A leucine on a short helix of the target, bacterial 2-amino-4-hydroxy-6-hydroxymethyldihydropteridine pyrophosphokinase, lay between the first and fourth helices of an 89-residue minibinder. All structures and binding effects described here were computed, and none is an experimental finding.

Target sequence: MKNDNKLIAWISLGSNLGERLSYIKYGLKQLDEIFTDSKHSKIIETSALNAEGNLTPQPSYLNAVCCGIFYDKPEALLKKLNNIETSAGRNSMEKGKYMPRTLDLDILIIEKNGNLLITDTNELVLPHPRLLQRKFLLELLSELGFNLLRLEKKR

Starting binder: SKKLTKKQKEGLDLIDELFKFGRKLMKKDITEEEKEKTIKSIVKKLKKQGFDEEKVEEVEEVLKNGKPHERILIILIIAQEIYLRIKNQ

Computed backbone of the complex, before any changes:
């Protein structure tokens, strides 16, 4: 049995420009191709209104979380996520002349052998610090069955 | 859908306090006096939420002296436990 690179990963998806729902759905479909047994959270809308309570000229975000099993190193997963983001920028380019970032994919958490992967490098910080900046991410993770209490017993 | 009890509302407020405190620690936007005062308040609220003394002591120690990733993890652990207690009513 090949277990050396079996990871369970939780990924956040965000889009605040262009056809946001199409970009989220595209990201989820691409993640389904790289994960085994992938699961999707509900898709929620968040806005600058949530941060300060004020209207902003920028469009609101659509957000989701996906989890699944990945059979390679965290660095390989990161590379695949970067490729998905790049392809989403090309899709936006086909609708306009220039491309701000339309799909944002972040690795929030990686589990290996029932333990959290802890890392703090220039390329990858896990658990991701944005978890404290975006409370709804923890809610979406919990919806998918992520449970830190189970992992706590293995510390 | 379901109406939250007072204890549940206070638990959600505690999650907000924990996240805000965690962000202040990460930005180093807090004095040592403010840090200790905030930790004392969090400890008191954890006890009111029914966390046992061993867990409360662990949280206090990690918030005071833990590494940045340890502080993030303990905050997330507590927040998730509060969320799960609310869902399990």
């Amino acid at each position: 049995m090949k277990n050396d690179n079996k990871l369970i990963a939780w990924i956040s998806l965000g889009s605040n420009l262009g056809e946001r729902l199409s970009y989220i759905k595209y990201g989820l479909k691409q993640l389904d191709e790289i994960f085994t047994d992938s699961k999707h959270s509900k898709i929620i809308e968040t806005s600058a209104l949530n941060a300060e309570g004020n209207l902003t000229p920028q469009p609101s975000y659509l957000n989701a979380v996906c989890c699944g099993i990945f059979y390679d190193k965290p660095e390989a997963l990161l590379k695949k996520l970067n490729n998905i983001e790049t392809s989403a920028g090309r899709n936006s380019m086909e609708k306009g002349k220039y491309m701000p970032r339309t799909l944002d994919l972040d690795i929030l958490i990686i589990e290996k052998n029932g333990n959290l992967l802890i890392t703090d490098t220039n390329e990858l910080v896990l658990p991701h610090p944005r978890l404290l900046q975006r409370k709804f991410l923890l809610e979406l993770l919990s919806e998918l069955g992520f449970n830190l209490l189970r992992l706590e017993k293995k510390r | 859908s379901k109406k939250l009890t007072k204890k549940q509302k206070e638990g959600l407020d505690l999650i907000d306090e924990l996240f805000k405190f965690g962000r202040k620690l990460m930005k180093k936007d807090i004095t040592e006096e403010e840090k200790e005062k905030t930790i004392k308040s969090i400890v008191k609220k954890l006890k009111k939420q029914g966390f046992d003394e061993e867990k409360v002591e662990e949280v206090e120690e990690v918030l005071k002296n833990g590494k940045p990733h340890e502080r993030i993890l303990i905050i997330l652990i507590i927040a998730q436990e509060i969320y799960l207690r609310i869902k399990n009513q």

That leucine, target Leu132, was flanked by nonpolar residues and by the charged Lys135. Each trial was compared with the reference, the best design so far, which was initially the starting binder.

In trial 1, His69→Gln in helix 4 left predicted affinity essentially unchanged. Both side chains rested against target Ile118. Glutamine added hydrogen bonds to the target backbone at Leu126 and Pro127, but these may only have replaced bonds to water.

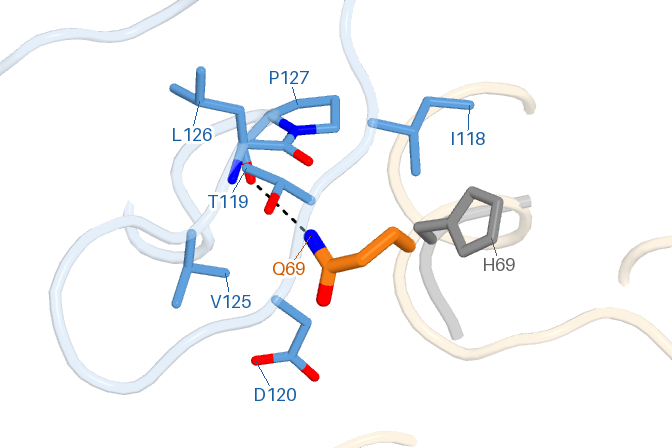
His69→Gln beside target Ile118, Leu126 and Pro127, with the old side chain gray, the new one orange and target residues blue. Only one of the repeated predictions is pictured each time, with dashes for its possible hydrogen bonds; the text goes by what most predictions agree on, which may be fewer bonds.

Trial 2 combined Asp16→Asn in helix 1 with Leu76→Val in helix 4, giving a poorer predicted binder. Neutral asparagine stayed against target Lys135 but lost the salt bridge. Leu76 had touched target Leu131, Leu132 and Leu138, whereas the shorter valine reached only Leu131. Either loss could have been responsible.

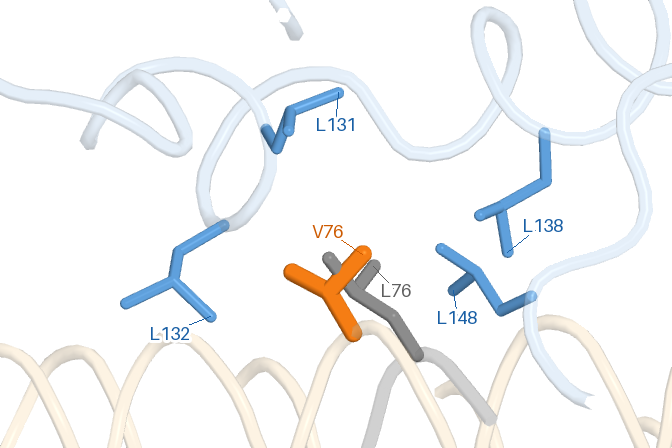
Leu76→Val with target Leu131, Leu132, Leu138 and Leu148.

Asp13→Glu and Leu76→Ile, in trial 3, were predicted to destabilize the complex. Position 13, in helix 1, had no persistent target contact in either form. The β-branched isoleucine kept target Leu131 but exchanged Leu132 and Leu138 for Leu148, and binder Gln80 lost its hydrogen bond to target Ser142. The contact changes centred on helix 4, although the edits were not separated.

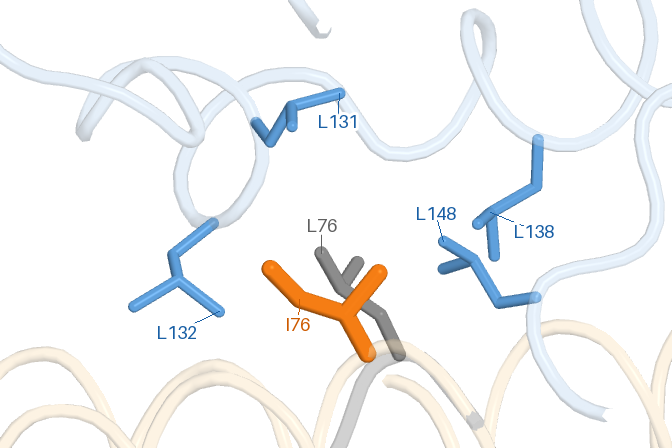
Leu76→Ile among target Leu131, Leu132, Leu138 and Leu148.

Trial 4 paired Phe19→Leu in helix 1 with Leu76→Ala, and predicted stability stayed about the same. Leu19 preserved the ring's contacts with target Leu132 and Lys135. Ala76 only grazed target Leu138 and Leu148, while binder Gln80 gained packing against Leu148. The contacts did not clearly explain why so large a truncation was tolerated.

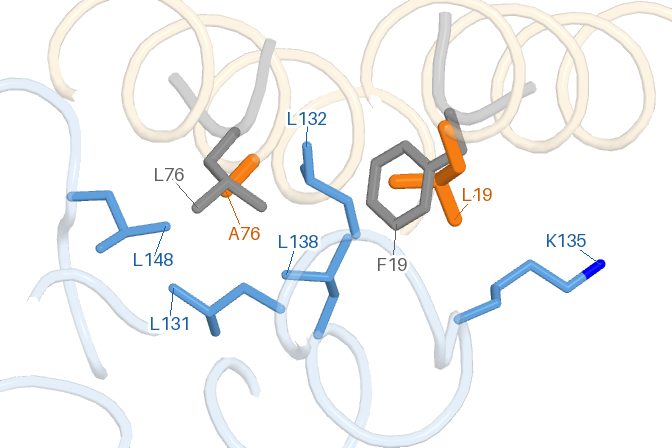
Phe19→Leu and Leu76→Ala with target Leu132, Lys135, Leu138 and Leu148.

Leu76→Lys, the sole edit of trial 5, was expected to reduce affinity greatly. The binder could no longer be placed reliably on the target. A charged amine among the target's leucines would shed water without finding a partner, which plausibly explained the penalty.

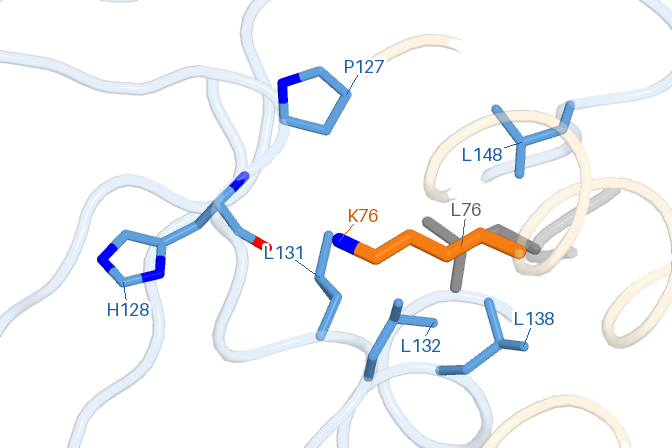
Leu76→Lys, overlaid on the earlier design's pose, with target Leu131, Leu132 and Leu138.

In trial 6, Glu58→Leu in helix 3 and Leu76→Ile produced a much poorer predicted binder, again with no dependable pose. Glu58 had lain near the like-charged target Glu152 but formed a salt bridge with target Arg155. Removing that bridge may have compounded the altered packing seen earlier with isoleucine.

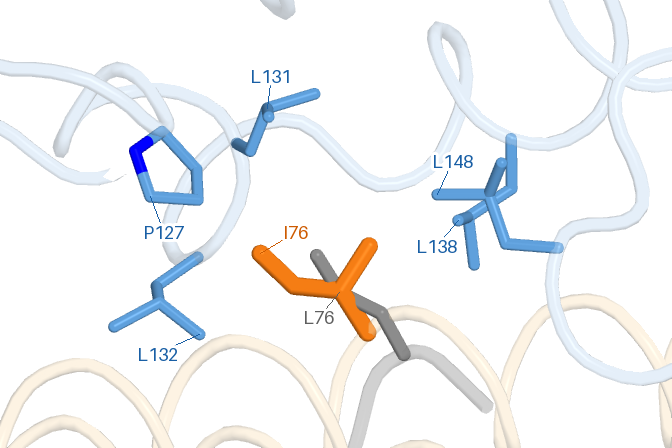
Leu76→Ile near target Pro127, Leu131, Leu132 and Leu138.

Trial 7 introduced Ile72→Met in helix 4, which was predicted to stabilize the complex. Isoleucine had touched only target Leu132, whereas methionine also reached Pro127 and Leu131. Its longer, unbranched chain probably followed this nonpolar surface more closely. The variant became the first to replace the starting binder as the reference.

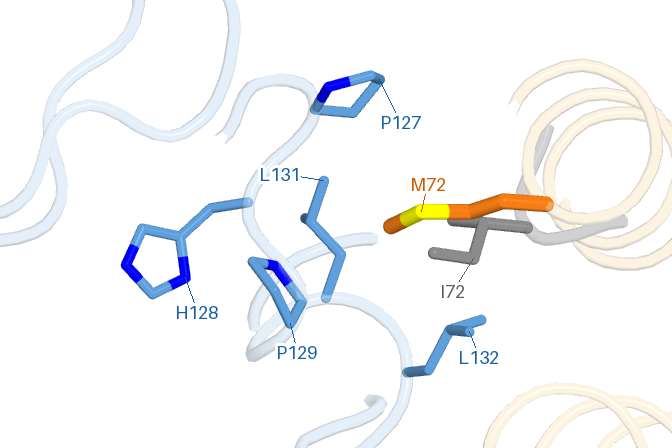
Ile72→Met with target Pro127, Leu131 and Leu132.

With Asp16→Tyr, trial 8 was expected to reduce affinity sharply. The salt bridge to target Lys135 disappeared, and tyrosine found no lasting contact in its place. Because this edit stood alone, it suggested that the charge pair mattered, in keeping with the asparagine trial.

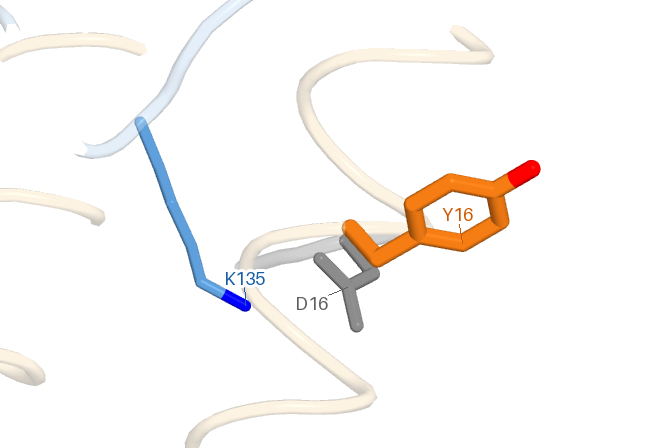
Asp16→Tyr beside target Lys135.

Asp16→Glu and Phe19→Arg, together in trial 9, were predicted to destabilize the complex severely. No trustworthy pose emerged. Glutamate retained the charge with a longer reach, while arginine put a positive charge where the ring had met target Leu132 and Lys135. Repulsion and lost packing were plausible causes, but so was a misplaced carboxylate.

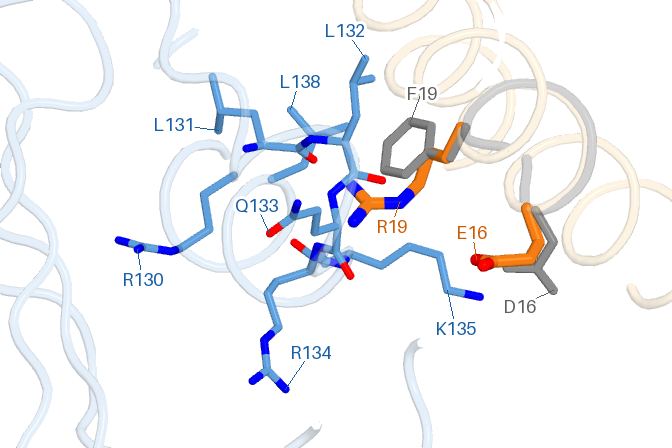
Phe19→Arg and Asp16→Glu, overlaid on the earlier design's pose, with target Leu132, Arg134 and Lys135.

Trial 10 joined Phe19→Lys to Ile77→Met in helix 4 and yielded a far poorer predicted binder. Its placement was uncertain, so the fate of the contacts Ile77 had made with target Leu148 and Glu152 was unknown. A cation at position 19 had again accompanied a large loss, consistent with repulsion from target Lys135, though it was never tested alone.

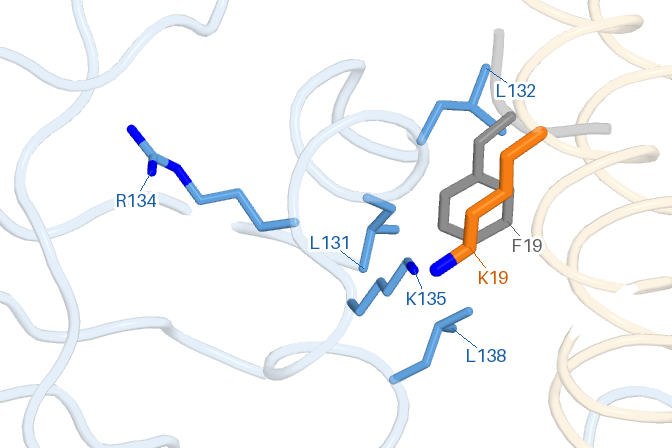
Phe19→Lys near target Leu132, Arg134 and Lys135.

In trial 11, Met26→Gln in helix 1 and His69→Tyr had little effect on expected affinity. Position 26 shifted from target Pro129 to Leu132, tyrosine maintained the contact with target Ile118, and binder Tyr83 gained a hydrogen bond to target Glu139. Both positions appeared to allow some variation, and neither edit was kept.

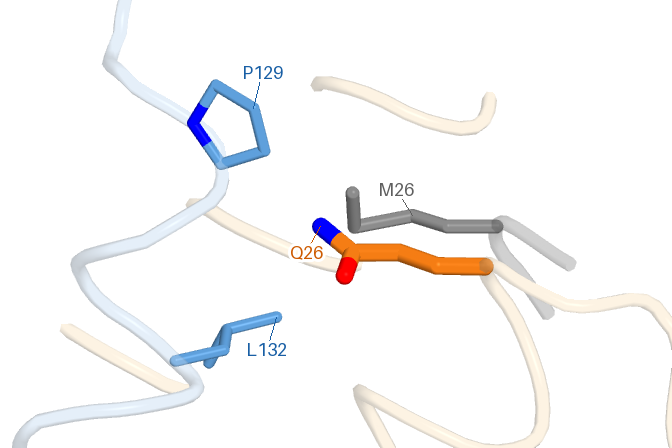
Met26→Gln with target Pro129 and Leu132.

Leu76→Ala, made alone in trial 12, was predicted to destabilize the complex strongly. Packing against target Leu131 and Leu132 gave way to marginal contact with Leu132 and Leu148. Binder Arg23 also lost its packing on target Leu132, as did Gln80 on target Leu138, suggesting a loosened interface. Trial 4 had tolerated alanine alongside Leu19 and Ile72, so its cost apparently depended on the surrounding side chains.

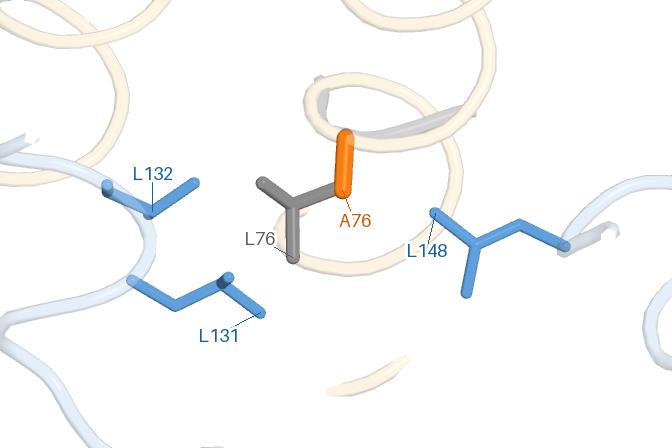
Leu76→Ala with target Leu131, Leu132 and Leu148.

Trial 13 made Arg23→Lys in helix 1 and Met72→Phe, a pair expected to reduce affinity substantially. Lysine still touched target Leu132 but lacked arginine's hydrogen bond to that residue's backbone and its contact with Gln133. The rigid phenylalanine traded target Leu131 for Pro129, and binder Leu76 lost touch with Leu132. The contributions of the two edits could not be distinguished.

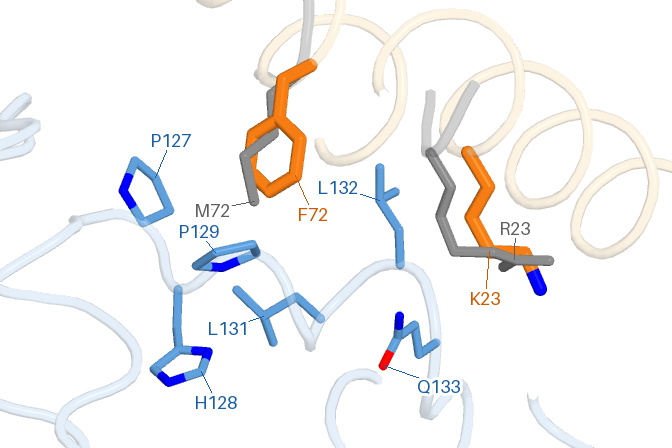
Met72→Phe and Arg23→Lys with target Pro127, Pro129, Leu131, Leu132 and Gln133.

Ile77→Asn, in trial 14, gave a comparable predicted binder and was not retained. Asparagine kept the contacts with target Leu148 and Glu152 and added a hydrogen bond to the latter. At this mixed surface, the polar gain may have merely offset reduced hydrophobic burial.

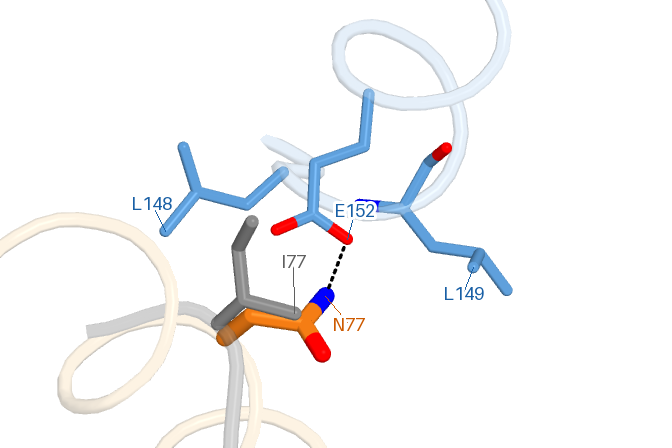
Ile77→Asn beside target Leu148, Leu149 and Glu152.

Trial 15 combined Phe19→Tyr with Tyr83→Leu in helix 4 and was expected to enhance affinity. Tyr19 kept an aromatic ring against target Leu132 and Lys135. Tyr83 had packed against target Glu139 and Ser142, whereas leucine only brushed Leu138 and Glu139. Binder Met26 gained contact with Leu132, but the contacts did not establish which edit helped. Both were carried into the new reference.

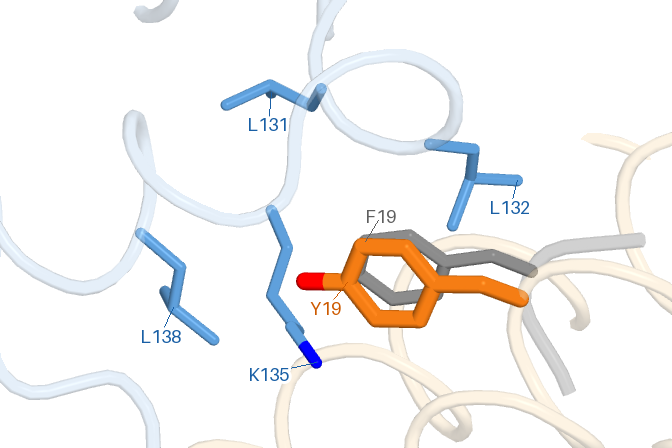
Phe19→Tyr with target Leu131, Leu132, Lys135 and Leu138.

In trial 16, Lys20→Glu and Met26→Tyr, both in helix 1, made a poorer predicted binder. Neither residue at position 20 engaged the target consistently. Tyr26 gave up methionine's contact with target Leu132 and scarcely reached Asp120. The ring may have fitted badly, although an indirect effect of the charge reversal remained possible.

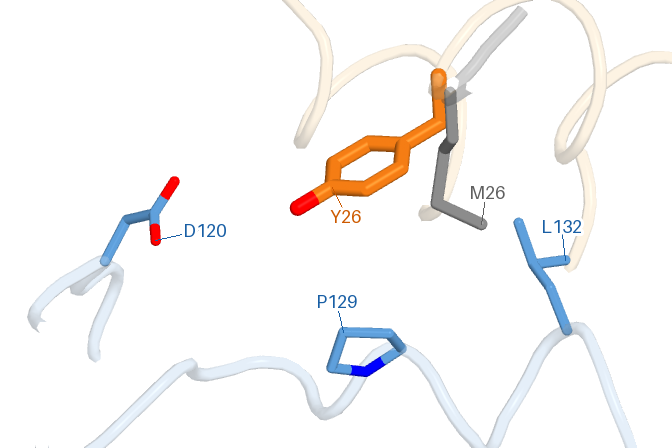
Met26→Tyr near target Asp120, Pro129 and Leu132.

The best design was therefore that of trial 15, carrying Ile72→Met, Phe19→Tyr and Tyr83→Leu. It was a far better predicted binder than the start, and its interface was modelled with confidence.

Final binder: SKKLTKKQKEGLDLIDELYKFGRKLMKKDITEEEKEKTIKSIVKKLKKQGFDEEKVEEVEEVLKNGKPHERMLIILIIAQEILLRIKNQ

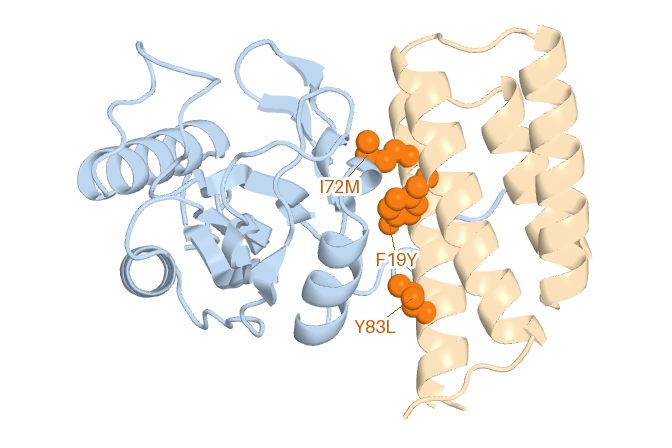
The final complex, with the target pale blue, the binder pale orange, and binder Tyr19, Met72 and Leu83 as orange spheres.

Overall, the predictions favored a closely fitted nonpolar surface around target Pro127, Leu131 and Leu132. The binder supplied it with a flexible methionine at 72, leucine at 76 and an uncharged, largely hydrophobic residue at 19, supported by Met26, Leu73 and Ile75. Around this core, the favored designs kept Asp16 paired with target Lys135, Arg23 bonded to the Leu132 backbone, and the unedited Gln80 bonded to target Ser142 and the backbone of Phe146 and Leu148.

The predictions argued against lysine at 76, against shrinking or β-branching that residue in most settings, and against removing the acid at 16. On the weaker evidence of paired edits, they also disfavored cations at 19, lysine at 23, aromatic rings at 26 or 72, and loss of Glu58. Extra hydrogen bonds from positions 69 and 77 brought no clear predicted gain.